# Substitutions in a nanobody against a Tir chaperone family protein

The target was a Tir chaperone family protein from Arsenophonus.

Target sequence: MHQLAIFHQKVSLLFNHIGLEPIEKTSKQEAFSLTIDNKFYFYLGLIDQFDWYIFTDLGHVNELTQKNITILSLLHFNNLTQLRWQPIAALNEEQHLILWVKLPLYEINTYEIIDTFELLLEKSEQCVAEK

Starting nanobody, numbered sequentially along the chain: QVQLVESGGGLVQPGGRLRLSCAASGFNRSIYFLQWYRQSPGTERELVAAINTFPGSRDYGDSVKGRFTISRDNAKTTVYLEMNSLKPEDTATYYCSAIDGVDQYWGRGTQVTVSS

Modelled complex:
Amino acid sequence: MHQLAIFHQKVSLLFNHIGLEPIEKTSKQEAFSLTIDNKFYFYLGLIDQFDWYIFTDLGHVNELTQKNITILSLLHFNNLTQLRWQPIAALNEEQHLILWVKLPLYEINTYEIIDTFELLLEKSEQCVAEK
Amino acid sequence: QVQLVESGGGLVQPGGRLRLSCAASGFNRSIYFLQWYRQSPGTERELVAAINTFPGSRDYGDSVKGRFTISRDNAKTTVYLEMNSLKPEDTATYYCSAIDGVDQYWGRGTQVTVSS
């Protein structure tokens, strides 16, 4: 219950950034999604009292391998960085390329949330761009 | 067109079992957020079970924990609700729901009646 309210607050900060209405105070939802440019679909969800996530599904890896993406490029994407909240590339059980990030509920401010989301979007655009 | 179609409702005695199915079609993407809701006469619609984004992440209403199980067939975008140890207070119209983008979609519902 307490972590749900904090999660809704963090999601509402992001929604405000992209011009969406804040989460209603009566909401019980532990997950949300949003769409950028009718092209990128982001999913946000509460994990537990400590963490939440943002991820995007960029489609089946076979379709992306034919565009710009190789397995080696995905491994380079996941190299250690100095980013506090580093996006990670992964494959789900359906062989879709997923970019995800795990975020804390408390120890992250508004600017860090927005910057992390914008980085995730930028990386998503790079994954689907033609060379 | 987006469609959610529930099936498997019916009349069952207390202690019985039912399995509800919801077939989702018309979505252009994988659907990650799938839920079952119910509404009893004289009450508000309430969440029964939800599949969140990752495997193993399930959420249940307090009154159904341990008795109901939500699952899905990823290949067919079909979600199930296994209902065991049914009680008269489980009598309700059960609705399938999905979130896609900023929209929430609903099926027409299927009736479950638990009585002697």

All structures and binding outcomes described here were estimated by computation, and none was measured.

1. The first variant combined S to V at position 30, in CDR1, with P to I at position 55, in CDR2. In short, better binding was predicted, and it became the reference. The starting design had no reliable placement on the target, whereas V30 now lay against target H96, and I55 against target I47 and Y53. Added nonpolar surface may have helped, but neither substitution was tested alone.

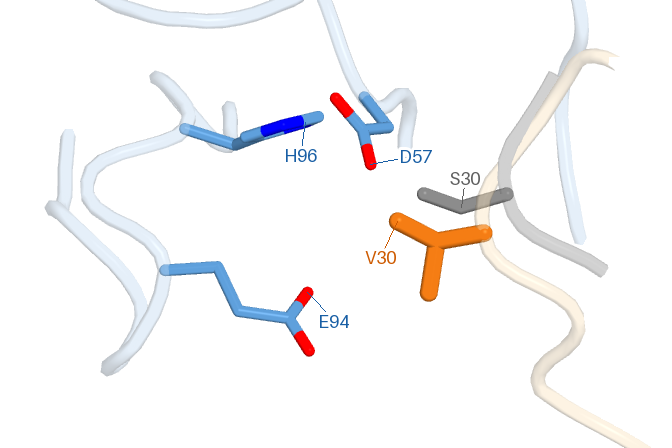
S to V at position 30 near target D57, E94 and H96, with the old side chain gray, the new one orange and target residues blue. Here and below, any dashes link polar atoms that lie close in one sampled model; a bond that most other predictions lack is treated as absent in the text.

2. After D to K at position 103, in CDR3, predicted binding improved, and the substitution was carried forward. Neither side chain touched the target consistently, so the charge reversal presumably acted indirectly. Binder R29 exchanged its hydrogen bond to target Y41 for bonds to S33 and T35 and settled against target Y43, which binder F33 left.

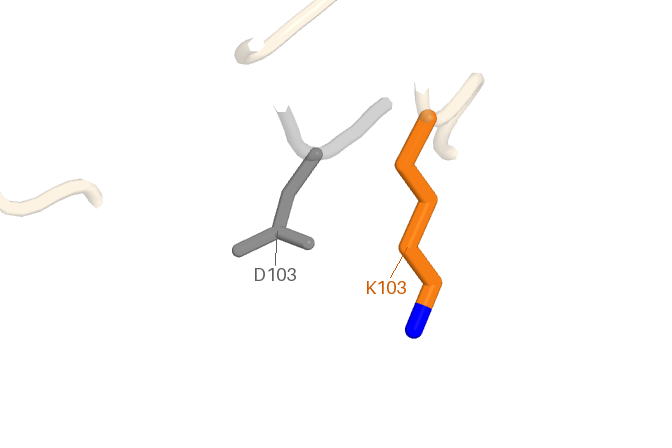
D to K at position 103, with no target residue near enough to draw.

3. It seemed that F to N at position 54, in CDR2, left the computed affinity far lower. The phenylalanine had rested on an aromatic cluster formed by target Y53, F55 and W100. A small polar amide was probably a poor match for those rings, and the variant could not be placed with confidence.

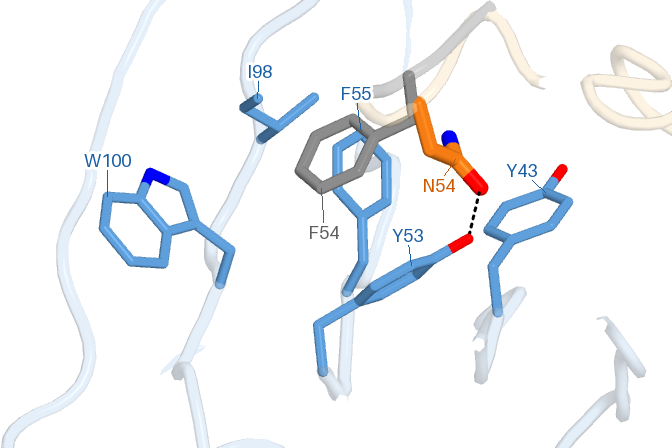
F to N at position 54, with target Y43, Y53, F55, I98 and W100.

4. By the calculation, D to H at position 59, in CDR2, appeared to compromise binding. The aspartate had sat near the like charge of target E30, which histidine only grazed. Relief of that repulsion might have been expected to help, so the local contacts did not explain the result. Elsewhere, binder F33 regained target Y43, while binder R29 lost its hydrogen bond to target T35.

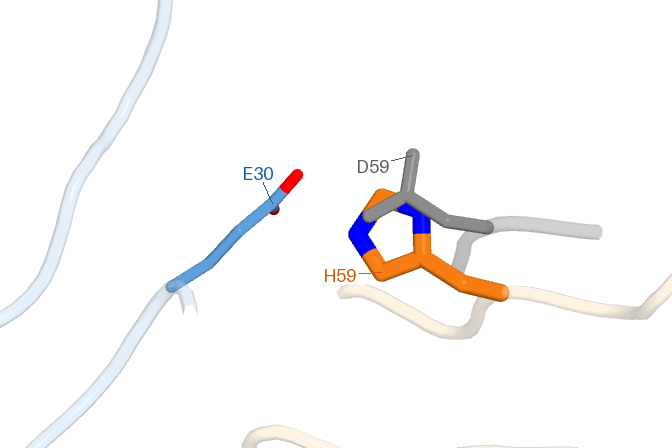
D to H at position 59, beside target E30.

5. For F to L at position 54, the prediction was much worse binding. No dependable arrangement of the complex emerged. Leucine preserved the nonpolar character of the position, which suggested that hydrophobicity alone did not satisfy target Y53, F55 and W100, and that the size or flat face of the ring mattered.

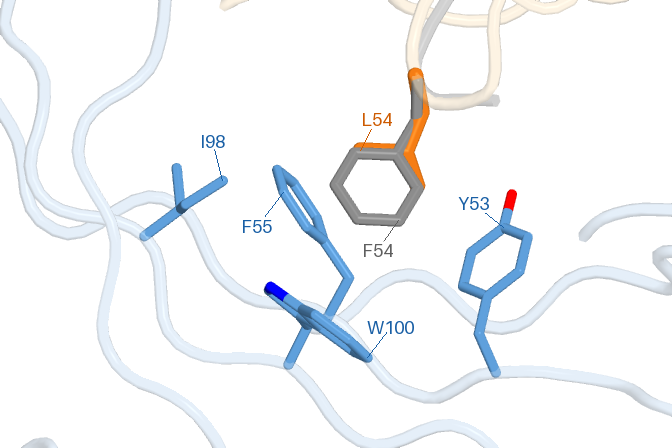
F to L at position 54, with target Y53, F55, I98 and W100.

6. With N to F at position 52, in CDR2, and I to W at position 99, in CDR3, modelled binding deteriorated sharply. Binder N52 had formed a hydrogen bond to target Y53, and I99 had lain against target Q29, but the variant had no credible placement. Either the missing amide or the added bulk could have been responsible.

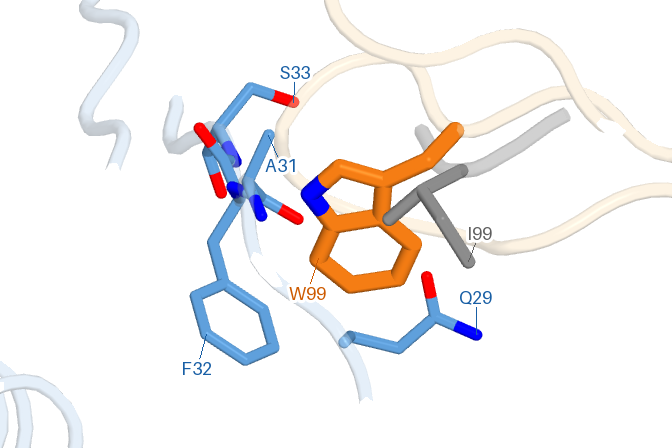
I to W at position 99, with the variant laid onto the earlier pose near target Q29, A31, F32 and S33.

7. Changing D to E at position 100, in CDR3, seemed to leave the predicted affinity higher, and this variant became the reference. Aspartate had only brushed target S33. Glutamate packed against target L34 and formed hydrogen bonds to T35, including its backbone, so the extra methylene probably brought the same charge within reach of that strand. Binder N28 gained contact with target Y41, and binder F33 with target F32 and Y43, while binder R29 and G101 gave up hydrogen bonds to target T35 and S33, respectively.

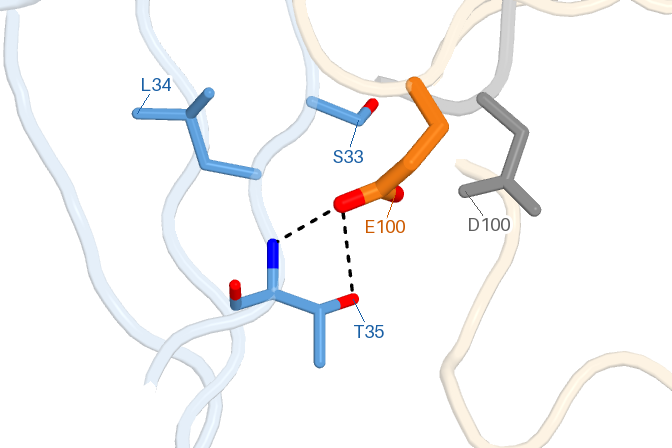
D to E at position 100, with target S33, L34 and T35.

8. As modelled, R to K at position 58, in CDR2, together with Q to P at position 104, in CDR3, appeared to weaken binding. Neither residue at position 58 engaged the target steadily, and proline lost the glutamine's marginal contact with target Q29. Such small differences did little to explain the decline.

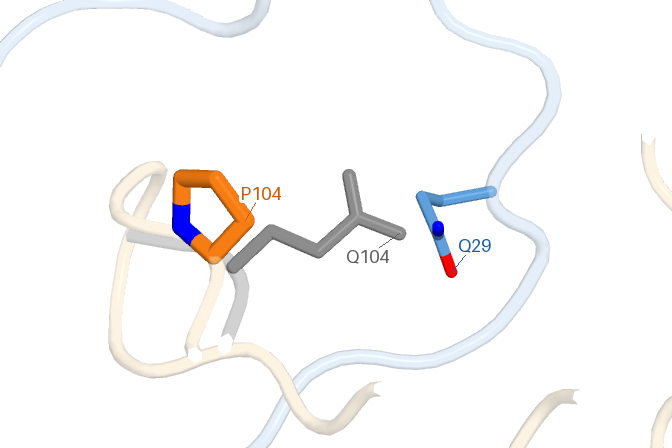
Q to P at position 104, near target Q29.

9. The computed verdict on V to P at position 102, in CDR3, was much poorer binding. Valine had rested on F15 in a target helix, whereas proline met target Y41. CDR1 rearranged too: binder N28 lost target Y41, and binder R29 and V30 lost target Y43. New contacts, including binder V30 with target E94 and H96, evidently did not compensate. Proline's constrained backbone may have redirected CDR3.

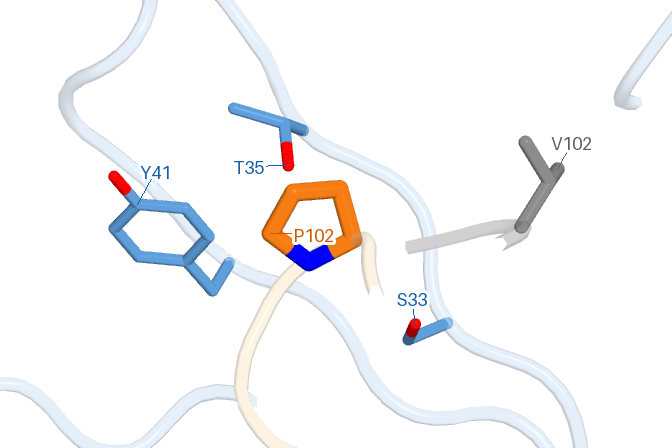
V to P at position 102, with the old binder laid onto the new pose near target S33, T35 and Y41.

10. Predicted binding deteriorated after Q to P at position 104 alone, showing that this substitution was unfavorable without any change at position 58. Both side chains merely skimmed target Q29. CDR3 gained contacts with target L20, A31 and S33, but binder residues 28 to 30 lost contacts with target Y41 and Y43, suggesting an effect transmitted through loop shape.

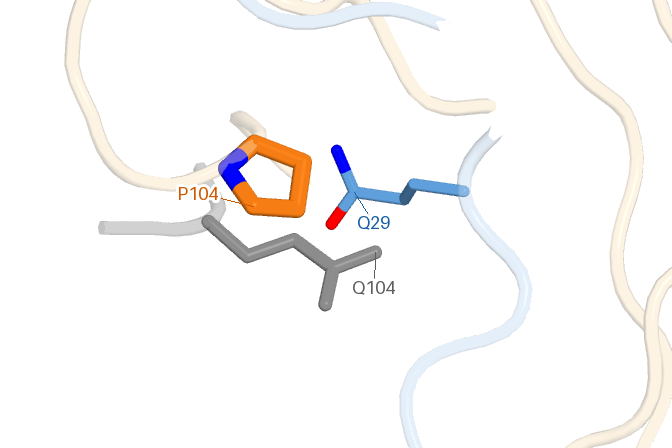
Q to P at position 104, shown with target Q29.

11. F to H at position 54 seemed to leave the expected affinity far lower. Histidine kept target Y53 and F55, reached Y43 and formed a hydrogen bond to Y53, but lost W100. The binder shifted, and its Y32 no longer packed against target D57. A smaller, more polar ring apparently could not stand in for phenylalanine.

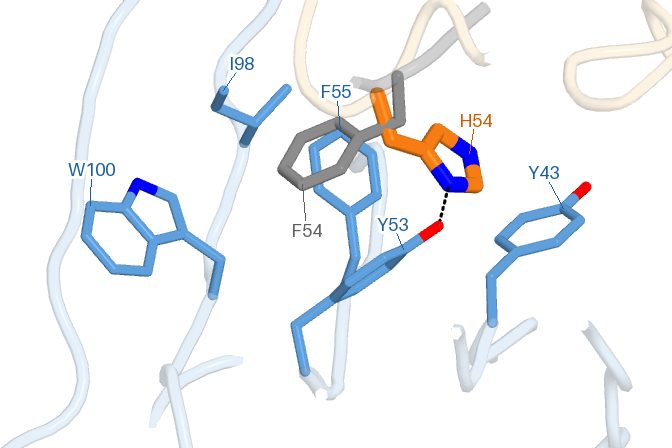
F to H at position 54, with target Y43, Y53, F55, I98 and W100.

12. In the prediction, Y to F at position 32, in CDR1, appeared to compromise binding severely. Tyrosine had lain against target Y43, F55 and D57 and formed a hydrogen bond to D57. With phenylalanine, the binder's placement became uncertain. Since only the hydroxyl was removed, its bond to the carboxylate was probably an important anchor.

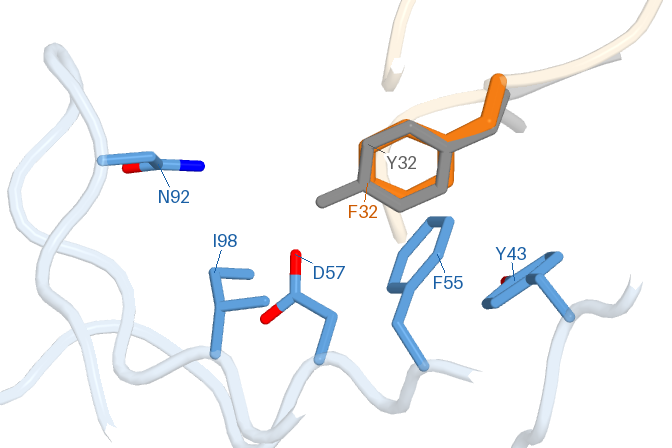
Y to F at position 32, with target Y43, F55, D57, N92 and I98.

13. For Y to M at position 32, the forecast was much worse binding. Again no reliable complex was obtained. Flexible methionine offered neither a hydroxyl for target D57 nor a ring for target Y43 and F55, consistent with a specific need for tyrosine.

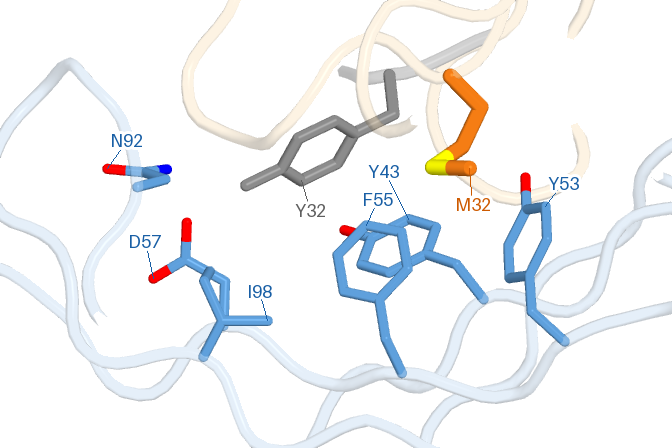
Y to M at position 32, with target residues including Y43, Y53, F55 and D57.

14. After T to G at position 53, in CDR2, and V to P at position 102, computed binding fell steeply. Position 53 made no lasting target contact with either residue. Proline again traded target F15 for Y41, and the same CDR1 contacts disappeared. Variant 9 had shown that this proline could produce a large loss by itself.

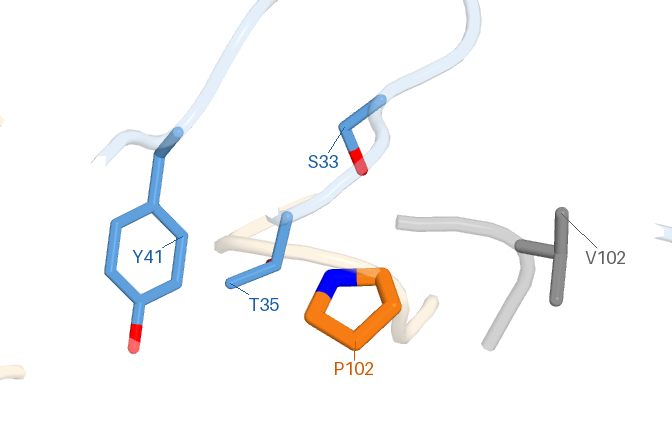
V to P at position 102, with the old binder superimposed on the new pose beside target S33, T35 and Y41.

15. Pairing F to I at position 54 with I to F at position 99 seemed to leave the modelled affinity lower. In a shifted complex, I54 touched target Y43, Y53 and F55 but missed W100, and F99 lost the isoleucine's packing against target Q29 and F32. The contacts did not explain why the decline was milder than for the other position 54 variants, and the two effects could not be separated.

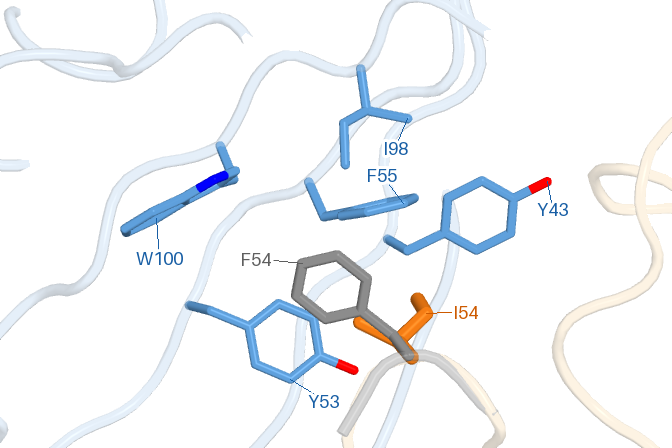
F to I at position 54, with target Y43, Y53, F55, I98 and W100.

16. By computation, R to I at position 29, in CDR1, appeared roughly neutral, and the reference was retained. Isoleucine lost the arginine's contact with target S33 but still lay against Y41 and Y43, while contacts elsewhere were both gained and lost. Aliphatic packing on these tyrosines may have mattered more than positive charge.

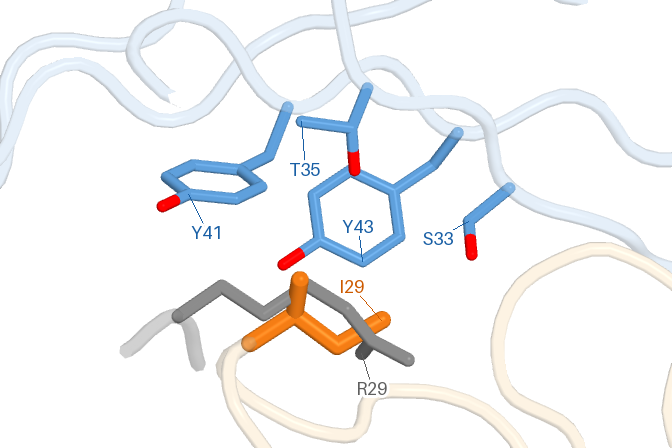
R to I at position 29, with target S33, T35, Y41 and Y43.

17. For F to Y at position 33, in CDR1, combined with E to Y at position 100, the prediction was far weaker binding. Binder Y33 kept target A31 but lost F32, Y43 and Y53. Binder Y100 only grazed target S33, giving up the packing on L34 and the hydrogen bonds to T35. Either loss could have contributed.

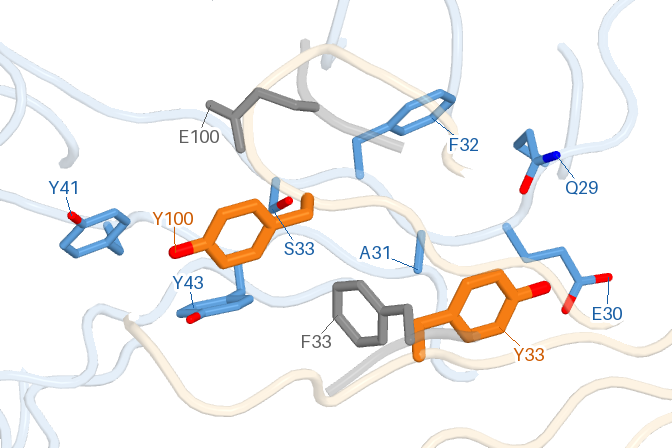
F to Y at position 33 and E to Y at position 100, with target residues including A31, F32, S33 and Y43.

The best design overall was variant 7, with a confidently modelled interface and far better predicted binding than the start. It carried S to V at position 30, P to I at position 55, D to E at position 100 and D to K at position 103.

Final sequence: QVQLVESGGGLVQPGGRLRLSCAASGFNRVIYFLQWYRQSPGTERELVAAINTFIGSRDYGDSVKGRFTISRDNAKTTVYLEMNSLKPEDTATYYCSAIEGVKQYWGRGTQVTVSS

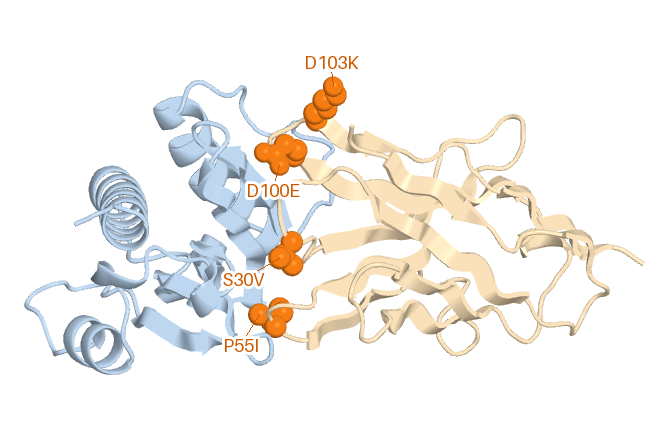
The final complex, with the target pale blue, the binder pale orange and side chains that differ from the start as orange spheres.

The predictions favored a binder that covered the target's aromatic strand residues and secured that packing with hydrogen bonds. The clearest preferences were phenylalanine at position 54, against target Y53, F55 and W100; tyrosine at 32, bonded to target D57; and glutamate at 100, long enough to reach target T35. Valine at 102 supplied packing on target F15. Binder V30 and I55 were favored as a pair, and K103 despite its lack of steady contact, while position 29 accepted arginine or isoleucine. Binder F33, N52 and I99 also lined the interface, although none was varied alone.

The predictions disfavored smaller or more polar replacements at position 54, loss of the hydroxyl at 32, proline at 102 or 104, and histidine at 59. They also disfavored the paired aromatic substitutions at positions 52 and 99, and at 33 and 100.